# Reading a nanobody interface with a VOC family protein

The target is a VOC family protein from Actinomycetes.

Target sequence: MTAYVDNITVDCADPWALAQFWTEVTGRPVGEDDQPGDPEIGITLDSGVTLLFIAVPEPKAGKNRLHLCLTPDNGTRDEEVERLLGLGATLHSDHRREDGSGWAVLQDPEGNEFCVLRSKAEKA

Starting nanobody, numbered sequentially along the chain: QVQLVESGGGLVQPGGSLRLSCAASGREFDSFDQYSMAWFRQAPGQGLEAVATIMIAYDYIYYADSVKGRFTISRDNSKNTLYLQMNSLRAEDTAVYYCAASIFFPGRRRYWGQGTLVTVSS

All structures and binding effects here are computed predictions and should not be taken as experimental findings.

## The CDR2 face and its neighbours

If I56N and Y62T were the only differences from the starting nanobody, would binding remain the same?

Prediction: No, it would fall sharply. In the starting CDR2, Ile56 grazes target Glu40 and Tyr62 rests against target Pro39. The mutant cannot be placed reliably. Losing the aromatic ring against proline is a plausible cause, though the two changes are not separated.

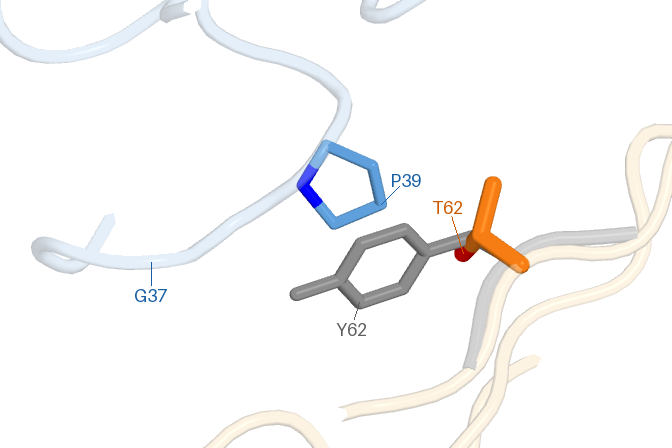
Y62T overlaid on the earlier pose near target Gly37 and Pro39, with the old side chain gray, the new one orange and target residues blue. In every panel, a dashed line is a polar contact in that particular model; a bond that most other predictions lack is treated as absent in the text.

Would you expect Y62I and F104Y to help this binder engage the target?

Prediction: No, they should hinder it. Binder Tyr62 again loses its ring, while CDR3's Phe104, which lies against target Glu40 and Leu52, gains a hydroxyl that may be costly to bury. No dependable pose emerges, and the starting design remains the incumbent.

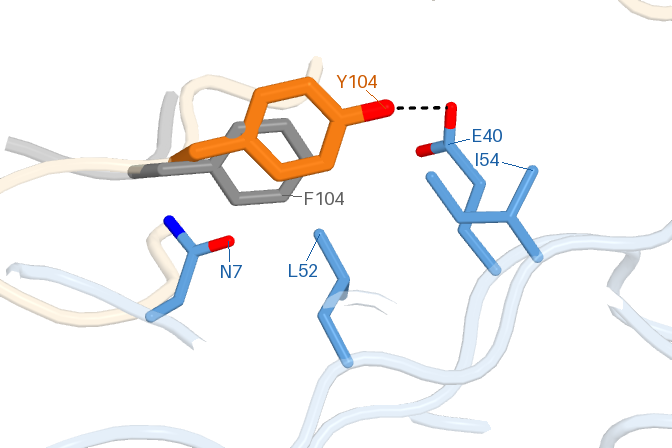
F104Y beside target Asn7, Glu40, Leu52 and Ile54.

Judge the M55F and Y60R mutant: does binding to the target drop?

Prediction: No, it climbs, and this mutant becomes the incumbent. In CDR2, Phe55 keeps methionine's contacts with target Pro39 and Glu40 and adds Ile54. Arg60 still meets target Val56 but lacks tyrosine's hydrogen bond to Glu58. Broader hydrophobic coverage or added positive charge near an acidic surface could explain the gain.

Nearby, binder Tyr35 settles against target Glu40 and Leu52, binder Tyr58 moves its hydrogen bond from target Asp11 to Thr9, and binder Thr53 leaves target Pro39.

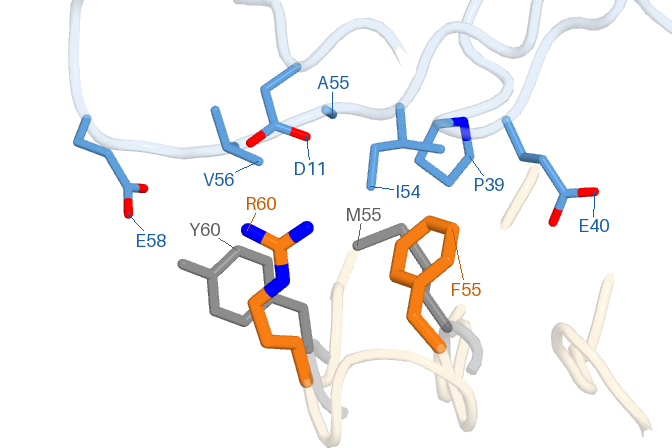
M55F and Y60R with target Pro39, Glu40, Ile54, Val56 and Glu58.

## Around target Pro39 and Glu40

If S36R and F55Y were the only differences from the incumbent, would binding stay the same?

Prediction: No, it would decrease greatly. CDR1's Ser36 hydrogen-bonds to target Glu40, and binder Phe55 covers target Pro39, Glu40 and Ile54. The mutant has no trustworthy pose. A long arginine or an extra hydroxyl may crowd this site, however attractive the charge looks.

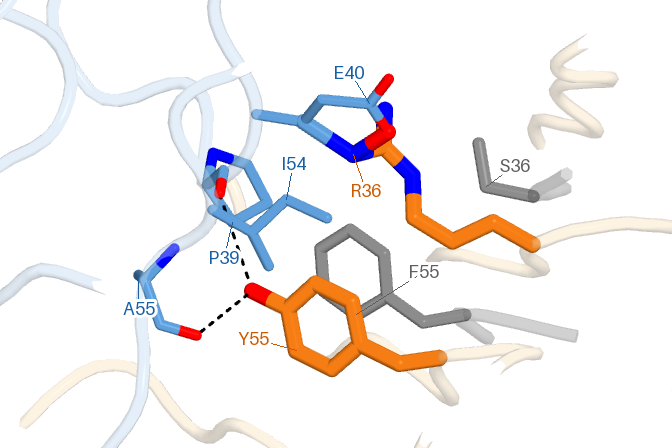
F55Y and S36R near target Pro39, Glu40 and Ile54.

Should Y62R and G107D help the nanobody engage its target?

Prediction: No, they should hinder it severely. In the incumbent, Tyr62 meets target Pro39, and the backbone of CDR3's Gly107 hydrogen-bonds to target Asp6. The new contacts are uncertain, but removing the ring and bringing one aspartate near another could both be costly.

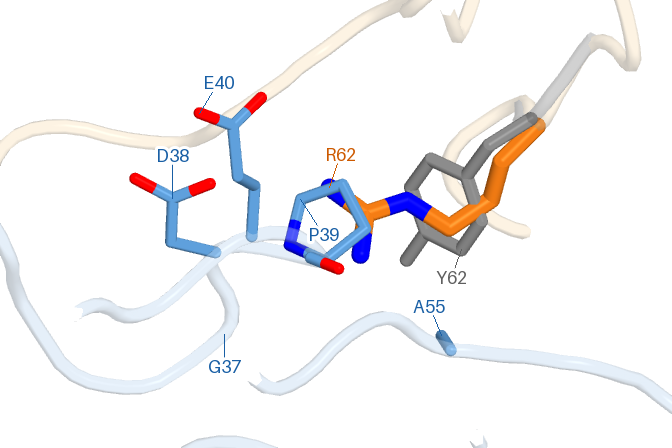
Y62R overlaid on the earlier pose near target Asp38, Pro39 and Ala55.

Judge the S36M and R110E mutant: does binding drop?

Prediction: Yes, steeply, and no convincing pose remains. Methionine cannot reproduce binder Ser36's hydrogen bond to target Glu40. CDR3's Arg110 forms salt bridges with target Asp34, Asp38 and Glu40, so a glutamate in its place probably faces repulsion.

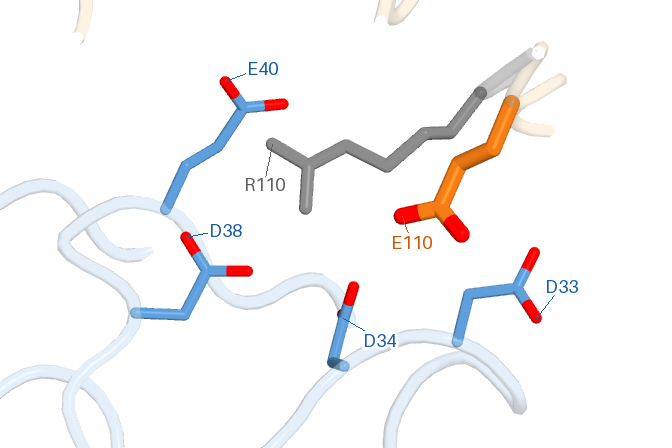
R110E overlaid on the earlier pose among target Asp33, Asp34, Asp38 and Glu40.

## CDR1 and the target's strands

With Y35Q and R108Y as the only changes, would binding remain the same?

Prediction: No, it would decrease. CDR1's Tyr35 lies against target Glu40, Leu52 and Ile54, whereas glutamine only brushes the first two. CDR3's Arg108 forms salt bridges with target Asp34 and Glu40. Tyrosine there touches target Gly31, Glu40, Gly42, Thr50 and Leu52 and makes a backbone hydrogen bond to Thr44. These contacts apparently do not repay the lost charge pairing and CDR1 packing.

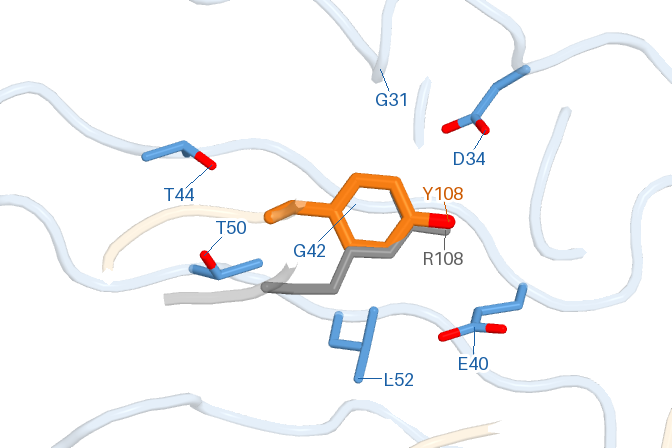
R108Y with target Gly31, Asp34, Glu40, Thr44, Thr50 and Leu52.

Would you expect Y35F and G107Q to improve engagement?

Prediction: No, engagement seems about the same, and the incumbent stays. Binder Phe35 retains the contacts with target Glu40, Leu52 and Ile54, suggesting that the ring matters more than the hydroxyl here. Binder Gln107 exchanges glycine's backbone bond to target Asp6 for contact with Gly48.

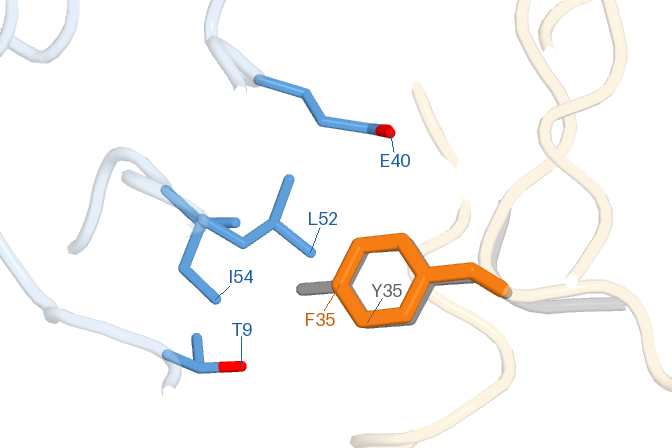
Y35F beside target Thr9, Glu40, Leu52 and Ile54.

Consider the Y35R and F55M mutant: does binding fall?

Prediction: Yes, by a wide margin. Binder Arg35 gives up tyrosine's packing and finds no lasting partner. Binder Met55 touches target Pro39 and Ile54 but not Glu40, and binder Gly107 loses its bond to target Asp6. Removing both rings probably leaves this patch poorly covered.

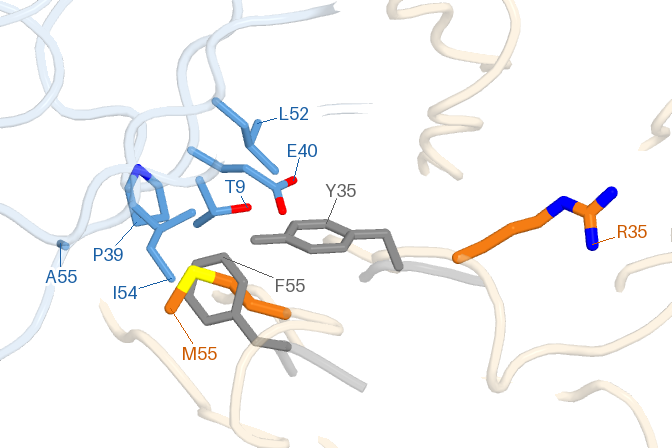
F55M and Y35R with target Pro39, Glu40, Leu52 and Ile54.

## CDR3 and the acidic surface

If only I103L and R110K were changed, would binding hold steady?

Prediction: No, it would fall sharply, leaving the pose unresolved. Binder Ile103 has no consistent target contact, while Arg110 bridges target Asp34, Asp38 and Glu40. Lysine keeps the charge but may not span several carboxylates as arginine's broad guanidinium group does. Leucine could also alter the loop's shape.

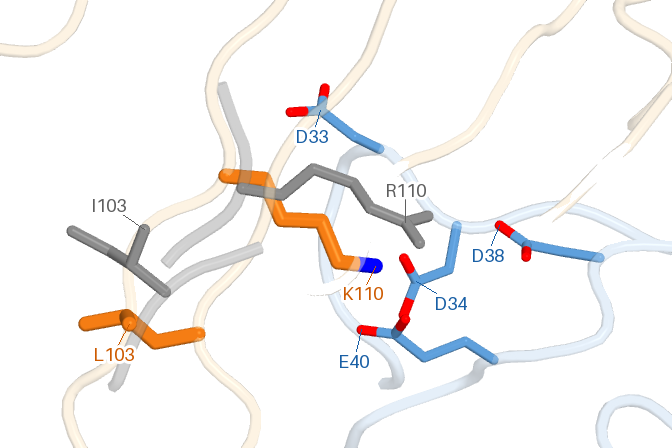
R110K and I103L overlaid on the earlier pose near target Asp34, Asp38 and Glu40.

Would P106N and R110N help this binder engage the target?

Prediction: No, they should hinder it greatly. Binder Pro106 only skims target Tyr4 and Asp6, though it may stiffen CDR3. Asparagine at 110 lacks the charge and reach behind arginine's salt bridges. Without a reliable pose, either explanation remains an inference.

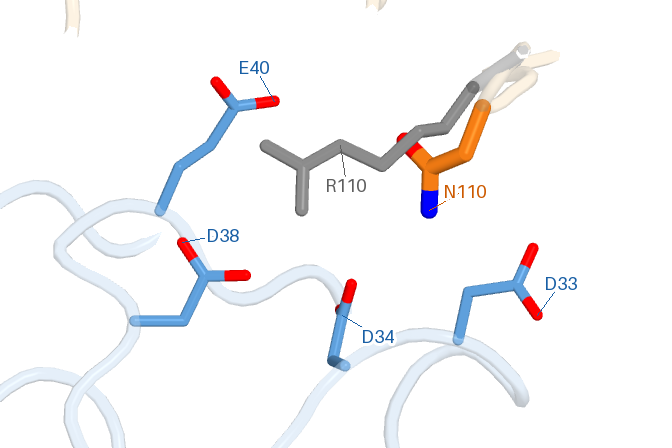
R110N overlaid on the earlier pose near target Asp34, Asp38 and Glu40.

Judge the G107Y and R108S mutant: does binding weaken?

Prediction: Yes, drastically, and the mutant finds no credible placement. Serine cannot replace binder Arg108's salt bridges to target Asp34 and Glu40 and is probably too short to reach Leu52. Tyrosine might also disturb the backbone where binder Gly107 bonds to target Asp6.

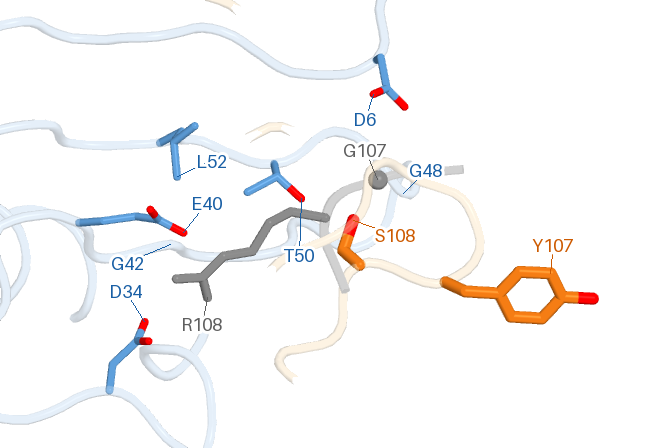
R108S and G107Y with target Asp6, Asp34, Glu40, Gly48 and Leu52.

If Y62R and P106A were the only differences, would binding be unchanged?

Prediction: No, it would decrease greatly. The changes remove binder Tyr62's ring from target Pro39 and replace binder Pro106, which lightly touches target Tyr4 and Asp6. The pose is again uncertain. This pattern points toward a need for Tyr62, although its replacement always comes with another change.

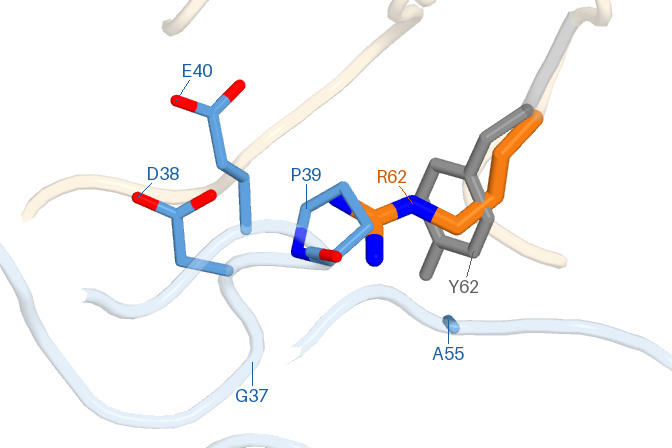
Y62R overlaid on the earlier pose beside target Gly37, Pro39 and Ala55.

## Around target Asp6 and Thr9

Would you expect Y35R and R110K to aid engagement?

Prediction: No, they should hinder it. Binder Arg35 gains a salt bridge to target Asp6 and keeps Leu52, but loses Glu40 and Ile54. Binder Lys110 pairs with target Asp38 alone, dropping Asp34 and Glu40. The new bridge seems insufficient to offset these losses.

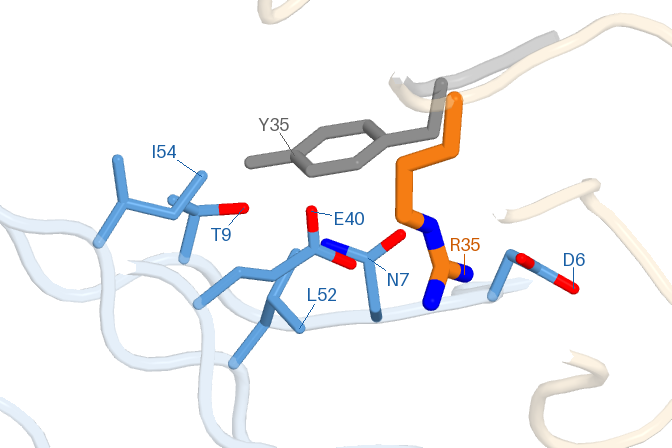
Y35R with target Asp6, Glu40, Leu52 and Ile54.

Judge the A57R and Y58Q mutant: does binding drop?

Prediction: No, it rises, and both changes join the incumbent. In CDR2, Ala57 has no stable partner, whereas Arg57 forms a salt bridge with target Asp6. Binder Gln58 stays against target Ile54 but releases Thr9, which now hydrogen-bonds to binder Tyr35. Reaching target Asp6 while keeping that tyrosine may explain the gain, though neither change is tested alone.

Elsewhere, binder Ala50 and Phe104 gain contacts with target Pro39 and Thr50, respectively. Binder Tyr35 and Arg110 let go of target Glu40, and binder Gly107 loses its bond to target Asp6.

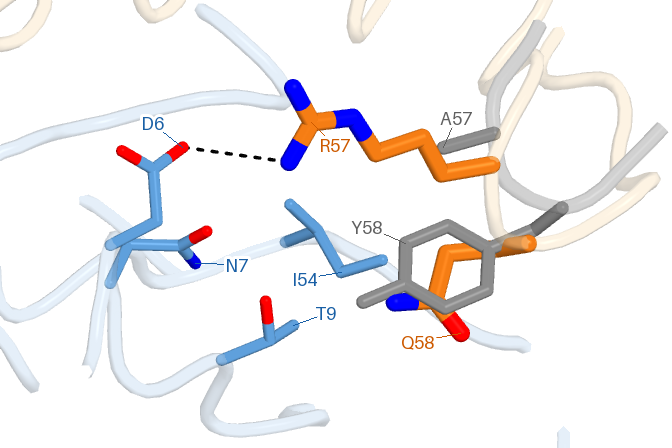
Y58Q and A57R with target Asp6, Asn7, Thr9 and Ile54.

If Y35R and R110K were the only differences from this new incumbent, would binding remain the same?

Prediction: No, it would fall steeply. Binder Arg35 loses tyrosine's contacts with target Thr9 and Leu52 and holds no others, perhaps because binder Arg57 already occupies target Asp6. Binder Lys110 keeps the bridge to target Asp38 and touches Asp33 but loses Asp34. Although binder Gln58 picks up target Thr9, binder Phe40, Leu48 and Phe104 part from target Asp38, Gln35 and Asp6, respectively. The incumbent stays.

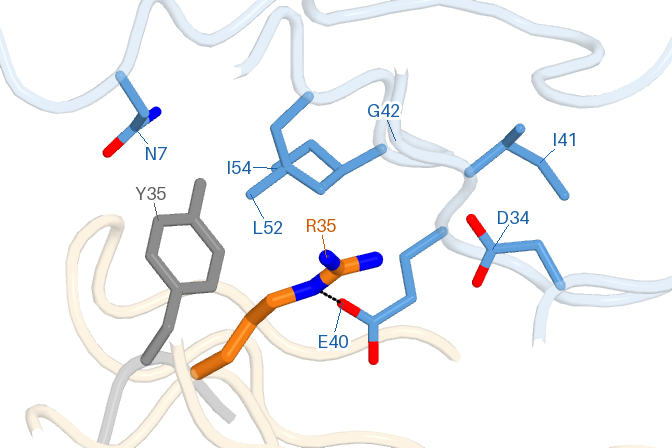
Y35R near target Asn7, Glu40, Leu52 and Ile54.

## The whole interface

The best design overall carries M55F, A57R, Y58Q and Y60R. It is predicted to bind far better than the start, with moderate confidence in the modelled interface.

Final sequence: QVQLVESGGGLVQPGGSLRLSCAASGREFDSFDQYSMAWFRQAPGQGLEAVATIFIRQDRIYYADSVKGRFTISRDNSKNTLYLQMNSLRAEDTAVYYCAASIFFPGRRRYWGQGTLVTVSS

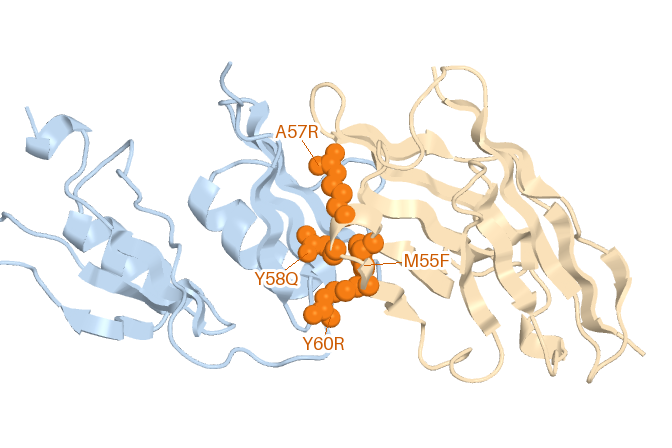
The final complex, with the target pale blue, the binder pale orange and side chains that differ from the start as orange spheres.

The predictions favor arginines facing the target's acidic loops. Binder Arg108 pairs with target Asp34 and Glu40, Arg110 with target Asp34 and Asp38, Arg57 with target Asp6 and, in the final model, Arg60 with target Glu58. They also favor aromatic rings at binder positions 35, 55, 62 and 104, covering target Pro39, Leu52 and Ile54, and a small hydrogen-bonding serine at binder position 36 beside target Glu40.

Because the changes come in pairs, each single-position preference is an inference. Within that limit, the predictions argue against bulk at binder position 36, against replacing Arg108 or Arg110 (even with lysine at 110), and against trading the rings at 35 or 62 for positive charge.